Target, the Activator of Hsp90 ATPase homologue 1/2-like C-terminal domain-containing protein from Alphaproteobacteria: MADLKLEREFPVEPATLFAWISDGAKLLQWWGPEGMHVPEHDLDFSRLGPWYSVMQNSEGQQYKVSGHVTHVDPPNSVGFTWAWHDDQDQRGAESHVTFSVTATDSGSRLVLDHRELADAEVAANHNQGWTSSLRKLEANCK

Starting antibody Fv, numbered sequentially along each chain: VH: QVQLVQSGAEVKKPGASVKVSCKAFGYNFFFYVIHWVRQAPGQGLEWVGWILPKTGNTNYAQKFQGRVTMTRDTSISTAYMELSRLRSDDTAVYYCARSQFFGPAFYIWGQGTMVTVSS VL: DIQMTQSPSSVSASVGDRVTIACRASESIKKLLNWYQQRPGKAPQLLIQAASVLQSGVPSRFSGSGSGTDFTLTINSLQPEDFATYYCQQSGSASTTFGGGTKLEIK

Co-folded model of the target and the binder:
């Protein structure tokens, strides 16, 4: 099992940042690594229950991920489970993601904590994907 | 260890066809796109096309439409590029390269396959 | 197709010099541009992804910048092992394309 943790600061109030990491319409503006889009989804972290997204890269390759929102604590945090689907639409190994928001002197801080990944290589790959997605969030949430 | 291993060098006459193989090791072949890139002697890199192993769908550079066919065999984790109606200016090293999860950044390359077309 | 124009086509420089290589896209590709190093007789190696993100194991003397249509690769304090050809590549469309290459020769 391996974990990853990323932190980013934003020049906005905690409640504003929280909306960007929980509201479905705002999530869609930054969800997925740079160069990908989301042609199919039920993506919303503002309520408990199931979610999914299908990410598609510029080559047309699709990757489906799904889970359940496990907690919603505005404006502080959301948590959700995460599992990739195989070519028969079966969920693989499950991991857990927490987005946490705190105040800073000049705005707010996001902590992204992705736990229970299979190994260090899987964690490094997800780190690359999340880092790319967070650049999109930083571009939007100013 | 992730790697791509290509078939050996080929010598062909004009008008013939060549089929180059690219066998993948150390990762799930189903989840990553395979690209083909060629390089004529002393020249730059030229993209030929890609294949999605998951579906078999392909996209070819316009220059190669009608002459190239890309296929794969997922049971042996192998991609193929076949180029037909060969000309002397098709003489090049042909590389396979693997995309990353989220797009065509080529971190993993095959060793290259020299194809020589001469009369 | 997105055309990639790379300049200069070659450059001669000494160990310790700073070299800048330019790449221009025919339309905006945002930051979806990669840089490769190719040594003679070898396959290309990815140096920089997404205009400015260094790949693991790439020396910090390499840097990339740019967005939209204009991009640069900079090598500070050239080393003997940097003698190679450098390519840019756009990844902003389904049909990726490469620049024409820049051959870096060490004087």
């Amino acid at each position: 099992m391996a974990d990853l943790k990323l932190e980013r600061e934003f020049p906005v109030e905690p409640a504003t940042l929280f909306a960007w990491i929980s509201d479905g319409a705002k999530l869609l503006q930054w969800w997925g690594p740079e160069g990908m889009h989301v042609p199919e989804h039920d993506l919303d972290f503002s309520r408990l229950g199931p979610w999914y997204s299908v990410m598609q890269n510029s080559e047309g390759q699709q990757y489906k991920v799904s889970g359940h929102v496990t907690h919603v604590d505005p404006p502080n945090s959301v948590g959700f489970t995460w599992a990739w689907h195989d070519d028969q639409d079966q969920r693989g190994a499950e991991s857990h993601v927490t987005f946490s928001v705190t105040a800073t002197d000049s705005g707010s801080r996001l902590v992204l904590d992705h736990r229970e990944l299979a190994d260090a290589e899987v964690a490094a790959n997800h780190n690359q994907g999340w880092t790319s997605s967070l650049r999109k969030l930083e571009a939007n949430c100013k | 260890q992730v790697q791509l291993v290509q078939s050996g060098a080929e010598v062909k006459k004009p008008g013939a066809s060549v089929k180059v193989s690219c066998k993948a090791f150390g990762y799930n072949f189903f989840f990553y796109v395979i690209h083909w890139v060629r390089q004529a002697p002393g020249q730059g890199l030229e993209w030929v096309g890609w294949i999605l192993p998951k579906t078999g769908n392909t996209n070819y550079a316009q220059k190669f439409q009608g002459r190239v066919t890309m296929t794969r065999d997922t049971s042996i984790s192998t991609a193929y590029m076949e180029l037909s109606r060969l000309r002397s200016d098709d003489t090049a090293v042909y590389y396979c390269a693997r995309s990353q999860f989220f797009g065509p950044a080529f971190y993993i390359w095959g060793q290259g396959t020299m194809v020589t077309v001469s009369s | 197709d997105i055309q990639m124009t790379q300049s200069p086509s070659s450059v001669s420089a000494s160990v310790g010099d700073r070299v800048t290589i330019a790449c221009r896209a025919s339309e905006s590709i945002k930051k979806l541009l990669n840089w490769y190093q190719q040594r003679p007789g070898k396959a290309p190696q990815l140096l920089i992804q997404a205009a400015s993100v260094l790949q693991s194991g790439v020396p910090s003397r390499f840097s990339g910048s740019g967005s939209g249509t204009d991009f640069t690769l900079t090598i500070n304090s050239l080393q003997p092992e940097d003698f190679a050809t450098y390519y840019c590549q756009q990844s902003g469309s389904a049909s990726t394309t490469f620049g024409g290459g820049t051959k870096l020769e060490i004087k």

Every structure and every effect on binding described here is computed, and none is measured.

## Step 1: heavy position 54

Heavy p.Lys54Tyr, in CDR-H2, is expected to be a weaker binder than the starting design. The replacement trades a flexible, positively charged side chain for a neutral aromatic one. Neither design settles into a reliable position on the target, so contacts cannot explain the difference. The starting design remains the template, the best design so far and the one on which the next step builds.

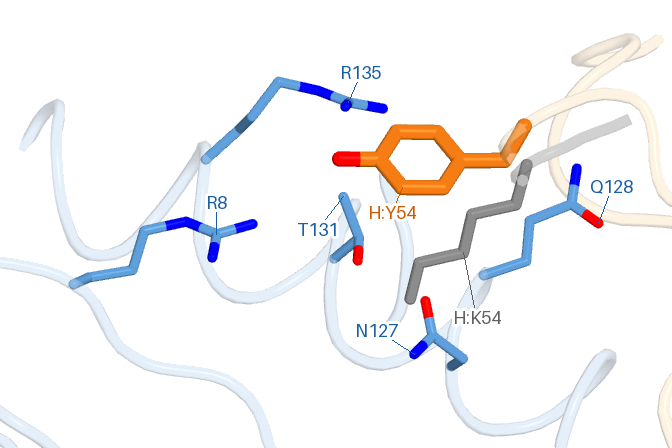
Heavy p.Lys54Tyr, with the old binder laid onto the new pose, shows the old side chain in gray, the new one in orange, and target Arg8, Asn127, Gln128, Thr131 and Arg135 in blue. The close-ups each come from a single predicted structure, whose polar contacts are dashed; some don't hold up in repeat predictions, and the text doesn't count them.

## Step 2: heavy position 102

With heavy p.Phe102Ala, in CDR-H3, predicted affinity is far higher. The Fv now takes up a well-defined position, with the methyl group of heavy Ala102 resting against target Met36. There are no dependable earlier contacts for comparison, but a plausible reading is that the phenyl ring is too bulky for the loop to seat well. This variant becomes the template.

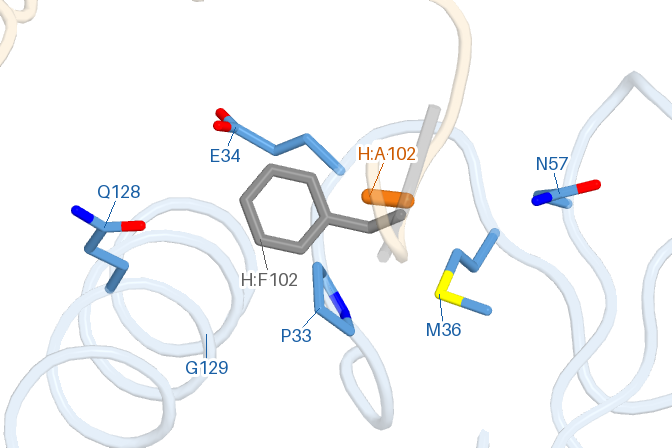
Heavy p.Phe102Ala is shown with target Pro33, Glu34, Met36, Asn57, Gln128 and Gly129.

## Step 3: heavy position 104

Heavy p.Pro104Arg, also in CDR-H3, underperforms the template in silico by a wide margin. The proline lies against target Glu59, whereas the arginine variant cannot be placed with any certainty. A positive charge might seem a natural partner for glutamate, but proline is compact and restricts the backbone, and the loop may depend on that shape. Heavy Pro104 stays.

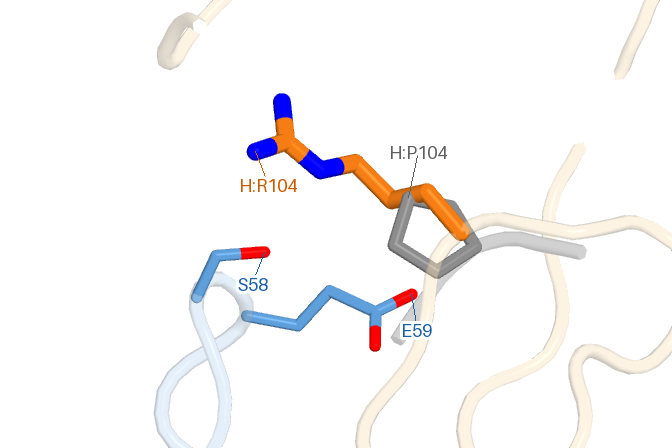
Heavy p.Pro104Arg is laid onto the template's pose beside target Ser58 and Glu59.

## Step 4: light position 31

Light p.Lys31Tyr, in CDR-L1, is expected to help. The lysine has no consistent partner on the target, while the tyrosine leans on target Glu34, a loop residue. A flat ring may give that loop a steadier surface than a mobile lysine does, despite the lysine's complementary charge.

Other contacts shift too and may contribute. Heavy Val33 now touches target Gln61, heavy Leu52 moves from target Gln61 to Glu59, and light Gln49 gains a hydrogen bond to target Gln128. Light Tyr31 joins heavy Ala102 in the template.

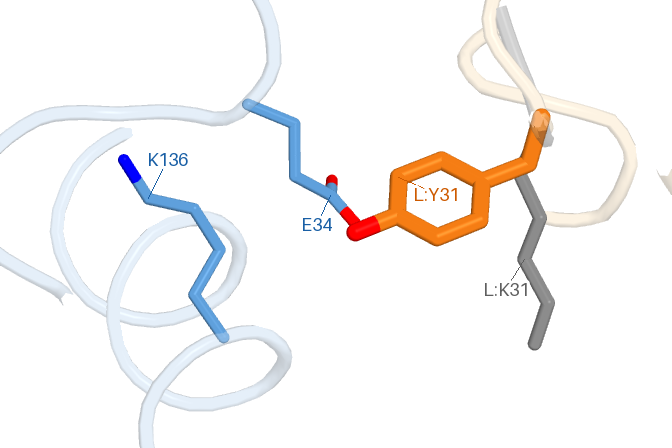
Light p.Lys31Tyr appears with target Glu34 and Lys136.

## Step 5: heavy position 101 and light position 31

The variant with heavy p.Phe101Val + light p.Tyr31Phe is expected to be a much weaker binder. In the template, heavy Phe101 of CDR-H3 nestles among target Pro33, Met36, Met55, Tyr63 and Trp84, and its backbone hydrogen-bonds to target Asn57. Light Tyr31 sits against target Glu34. After the two replacements, no clear binding mode remains.

Valine is probably too short to fill the hydrophobic pocket that holds the phenyl ring. The light chain loses a hydroxyl group at the same time, however, so the loss cannot be assigned to either replacement alone. Neither is kept.

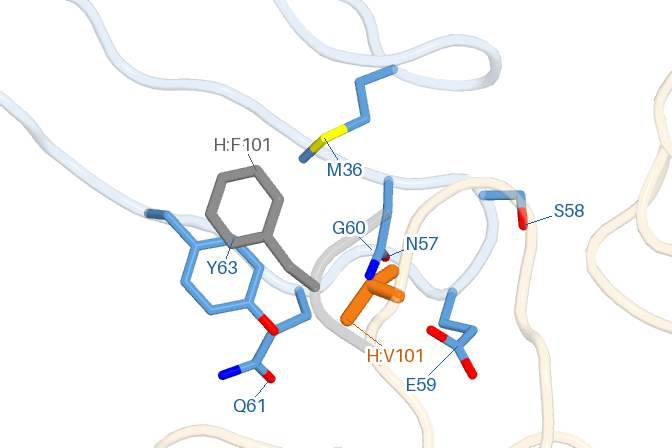
Heavy p.Phe101Val is overlaid on the template's pose with target Met36, Asn57, Glu59, Gln61 and Tyr63.

## Step 6: heavy position 102

Heavy p.Ala102Phe, which restores the starting residue, is expected to hurt considerably. The alanine touches target Pro33 and Met36. The phenylalanine keeps Pro33 but leaves Met36 for target Gln128 and Gly129. Elsewhere, heavy Phe31 comes against target Asp86 and Asp87, light Tyr31 reaches target Arg135, and light Gln49 loses its hydrogen bond to target Gln128.

The new contacts may reflect an interface shifting to accommodate an oversized ring, which agrees with step 2. The template retains alanine.

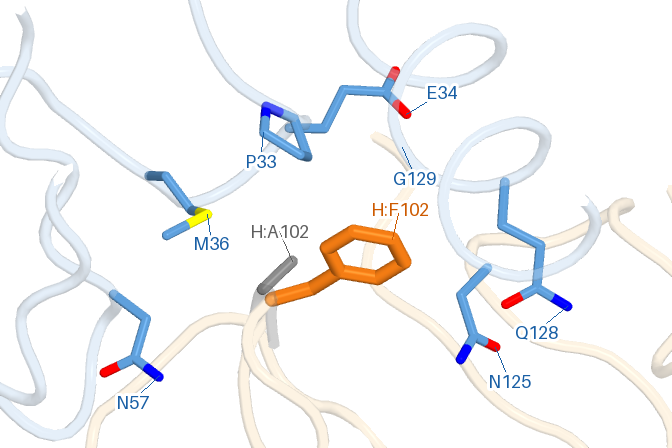
Heavy p.Ala102Phe is drawn with target Pro33, Glu34, Met36, Asn57, Asn125, Gln128 and Gly129.

## Step 7: heavy positions 30 and 100

Predicted affinity is about the same after heavy p.Phe30His + heavy p.Gln100Asn. In CDR-H1, heavy Phe30 rests on target Asp87 and makes a backbone hydrogen bond to target Gln61. Histidine preserves both contacts and adds a hydrogen bond to Asp87. In CDR-H3, heavy Gln100 only grazes target Asn57, Glu59, Tyr63 and Gln128, and the shorter asparagine brushes the first three.

Heavy Val33 loses touch with target Gln61, and the bond from light Gln49 to target Gln128 disappears. Gains and losses may cancel, or each may be minor. The template is unchanged.

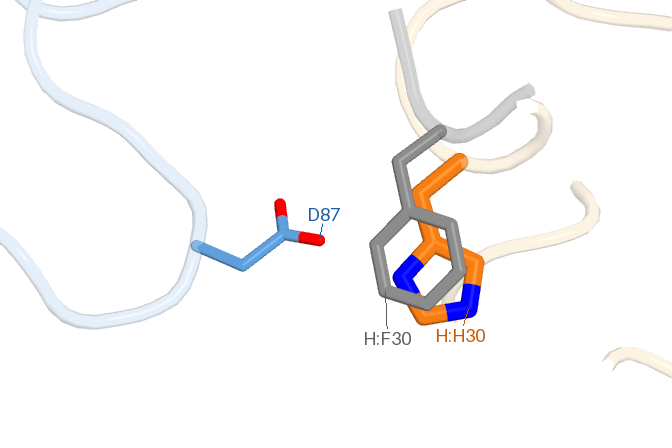
Heavy p.Phe30His is shown next to target Asp87.

## Step 8: heavy position 104

In silico, heavy p.Pro104Thr underperforms badly. Where proline holds a contact with target Glu59, threonine leaves the placement of the Fv uncertain. Threonine is close to proline in size and carries no charge, so this result and step 3 together suggest that the ring itself, with its hold on the backbone, is what matters. Proline is retained.

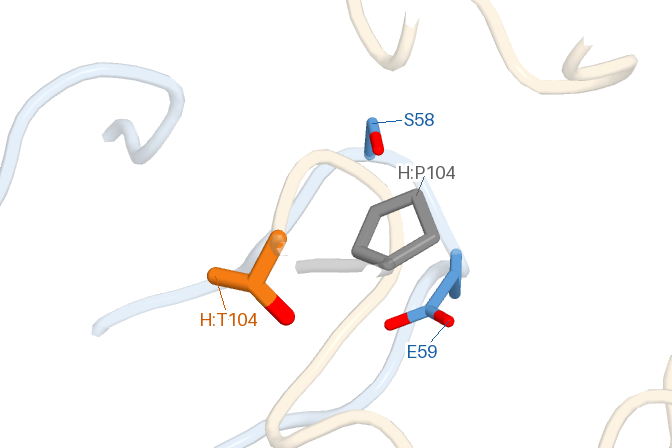
Heavy p.Pro104Thr is superimposed on the template's pose with target Ser58 and Glu59.

## Step 9: heavy position 30

Predicted affinity is far lower for heavy p.Phe30Asp. The backbone hydrogen bond to target Gln61 survives, but the ring that lies on target Asp87 gives way to a carboxylate close to that residue's own negative charge. Repulsion is the likely cause, since the histidine in step 7 is tolerated. Heavy Phe31 also gains a contact with target Asp86, and light Gln49 loses its bond to target Gln128. The replacement is dropped.

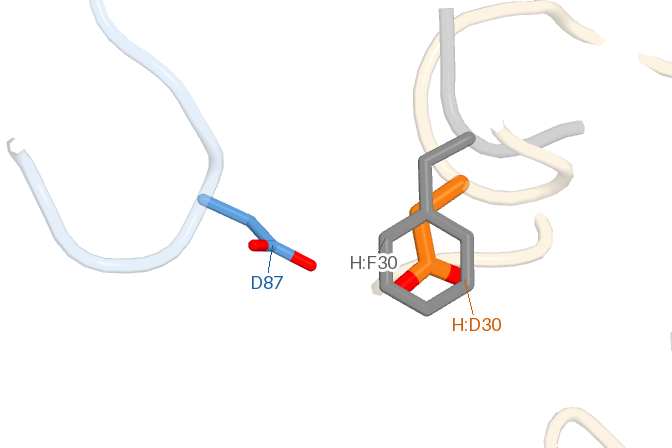
Heavy p.Phe30Asp appears beside target Asp87.

## Step 10: heavy position 33

Heavy p.Val33Thr, in CDR-H1, is expected neither to help nor to hurt appreciably. Valine touches target Glu59 and Gln61. Threonine, similar in shape, stays against Glu59 and hydrogen-bonds to it, but loses Gln61. That target residue instead meets heavy Leu52 and gains a backbone hydrogen bond with heavy Phe31, while light Gln49 releases target Gln128.

The new bond to the glutamate may only repay the cost of taking a hydroxyl group out of water. The template keeps valine.

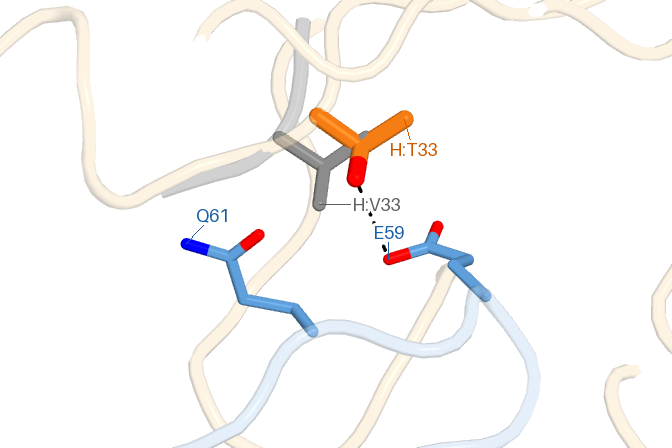
Heavy p.Val33Thr is drawn with target Glu59 and Gln61.

## Step 11: heavy position 102

Heavy p.Ala102Leu is expected to be a far weaker binder. Alanine fits against target Pro33 and Met36, but with leucine the complex has no dependable arrangement. An aliphatic and an aromatic side chain have now both fared poorly here, which points to limited room even beside these nonpolar target residues. Heavy Ala102 stays in the template.

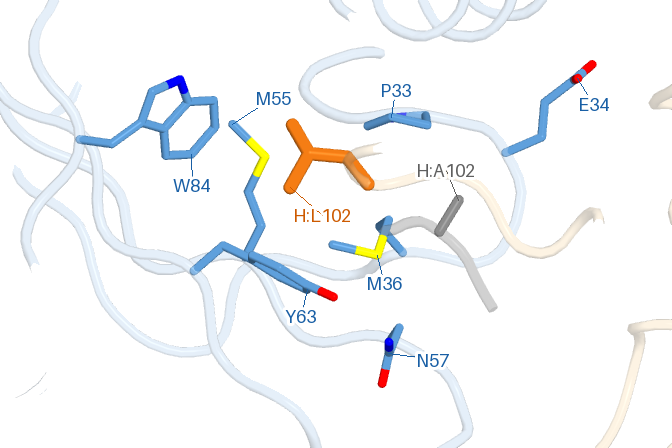
Heavy p.Ala102Leu is shown with target Pro33, Glu34, Met36, Met55, Asn57, Tyr63 and Trp84.

## Step 12: heavy positions 33 and 101

Together, heavy p.Val33Arg + heavy p.Phe101Ala are expected to hurt severely. In the template, heavy Val33 lies on target Glu59 and Gln61, and heavy Phe101 occupies the pocket lined by target Pro33, Met36, Met55, Tyr63 and Trp84. The variant finds no convincing position on the target.

Alanine would leave that pocket largely empty, and arginine may crowd a space suited to valine or threonine. This step cannot separate the two effects, and neither replacement is carried forward.

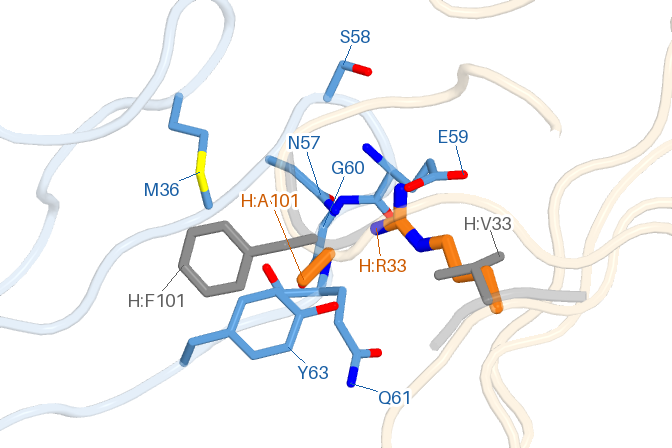
Heavy p.Val33Arg + heavy p.Phe101Ala are laid onto the template's pose with target Met36, Asn57, Glu59, Gln61 and Tyr63.

## Step 13: heavy position 30 and light position 31

The combination heavy p.Phe30Thr + light p.Tyr31Asn outperforms the template in silico. Heavy Thr30 keeps the backbone hydrogen bond to target Gln61 and hydrogen-bonds to target Asp87, which the phenylalanine only touches. Light Asn31 likewise exchanges the tyrosine's packing against target Glu34 for a hydrogen bond. In addition, heavy Lys54 forms a salt bridge with target Asp87 and heavy Phe31 settles against target Tyr63, while light Gln49 loses its bond to target Gln128.

Small hydrogen-bond donors plausibly suit these acidic loop residues better than large rings do, although the share of each replacement is unknown. Both enter the template.

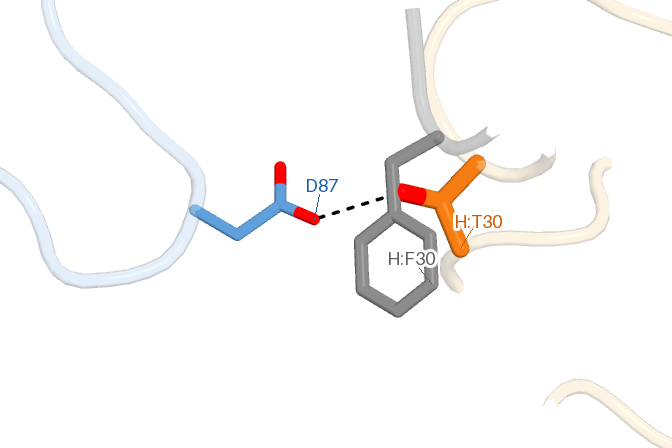
Heavy p.Phe30Thr is drawn beside target Asp87.

## Step 14: heavy position 54

With heavy p.Lys54Glu, predicted affinity is much lower. The lysine lies along target Asp87 and forms a salt bridge with it, whereas the glutamate variant has no well-defined binding mode. Reversing the charge probably turns an attraction into a repulsion, echoing the aspartate placed near the same target residue in step 9. Lysine remains.

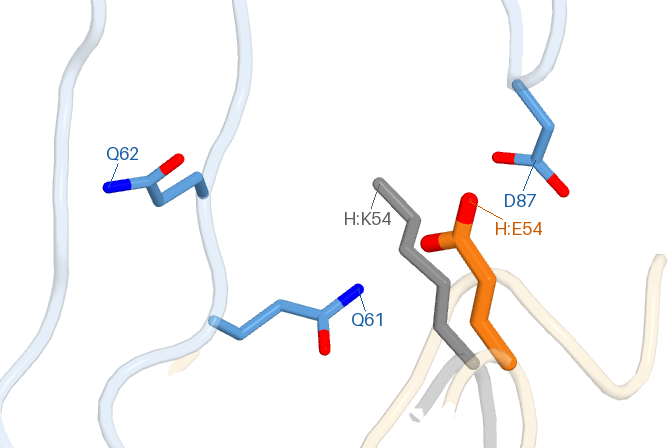
Heavy p.Lys54Glu is overlaid on the template's pose with target Gln61, Gln62 and Asp87.

## Step 15: heavy position 100

Heavy p.Gln100Asp performs about as well as the template in silico. The glutamine skims target Asn57, Glu59 and Tyr63, and the aspartate makes similarly faint contact with target Asn57 and Gln128. This side chain seems too loosely engaged for its length or an added negative charge to matter much, in keeping with step 7. The replacement is not adopted.

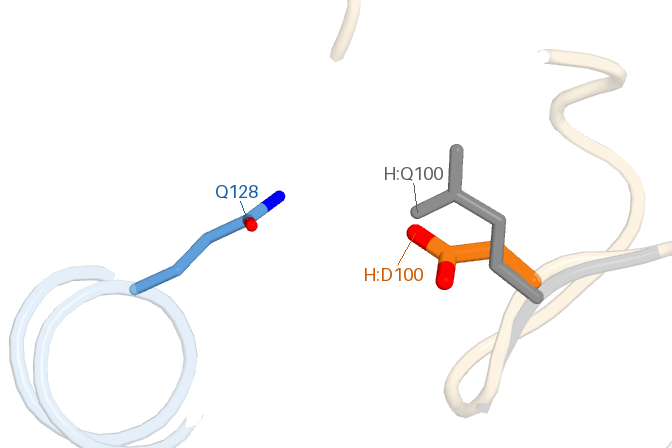
Heavy p.Gln100Asp appears with target Gln128.

## The final design

The best design in the series is the template from step 13, which differs from the start by heavy p.Phe30Thr + heavy p.Phe102Ala + light p.Lys31Asn. It is expected to be a far stronger binder than the starting design, and its interface is modelled with confidence.

Final sequence: VH: QVQLVQSGAEVKKPGASVKVSCKAFGYNFTFYVIHWVRQAPGQGLEWVGWILPKTGNTNYAQKFQGRVTMTRDTSISTAYMELSRLRSDDTAVYYCARSQFAGPAFYIWGQGTMVTVSS VL: DIQMTQSPSSVSASVGDRVTIACRASESIKNLLNWYQQRPGKAPQLLIQAASVLQSGVPSRFSGSGSGTDFTLTINSLQPEDFATYYCQQSGSASTTFGGGTKLEIK

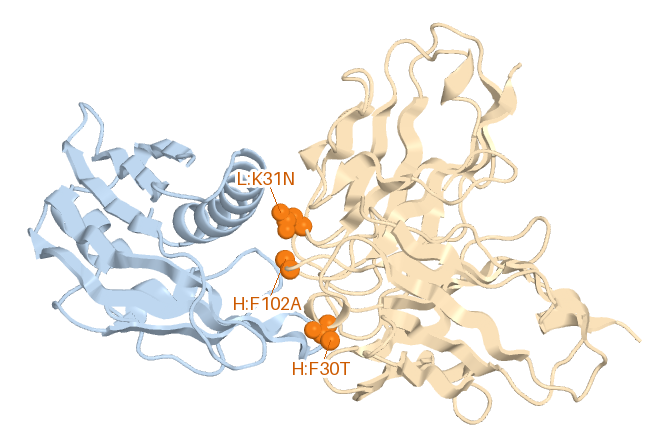
The whole final complex is shown with the target in pale blue, the binder in pale orange, and the side chains that differ from the start as orange spheres.

## What this target wants from a binder

In heavy CDR-H3, the predictions favor a large hydrophobic side chain followed by a small one. Heavy Phe101 fills the pocket formed by target Pro33, Met36, Met55, Tyr63 and Trp84. Both variants that shrink it fare much worse, though each carries a second replacement. Heavy position 102 favors alanine against target Met36, and phenylalanine and leucine are best avoided there.

Target Glu59 is the other focus of the modelled interface. Heavy Val33, Trp50, Leu52 and Pro104 surround it, and heavy His35 and Ser99 supply hydrogen bonds. Of these, only positions 33 and 104 are varied: valine and threonine serve about equally at 33, while proline is strongly preferred to arginine or threonine at 104.

At the target's other acidic loop residues, the predictions favor the pairing of two small, neutral donors, heavy Thr30 for Asp87 and light Asn31 for Glu34, along with a positive lysine at heavy 54. Negative charges at heavy 30 or 54, near target Asp87, are to be avoided, whereas the lightly engaged heavy position 100 accepts one with little predicted effect.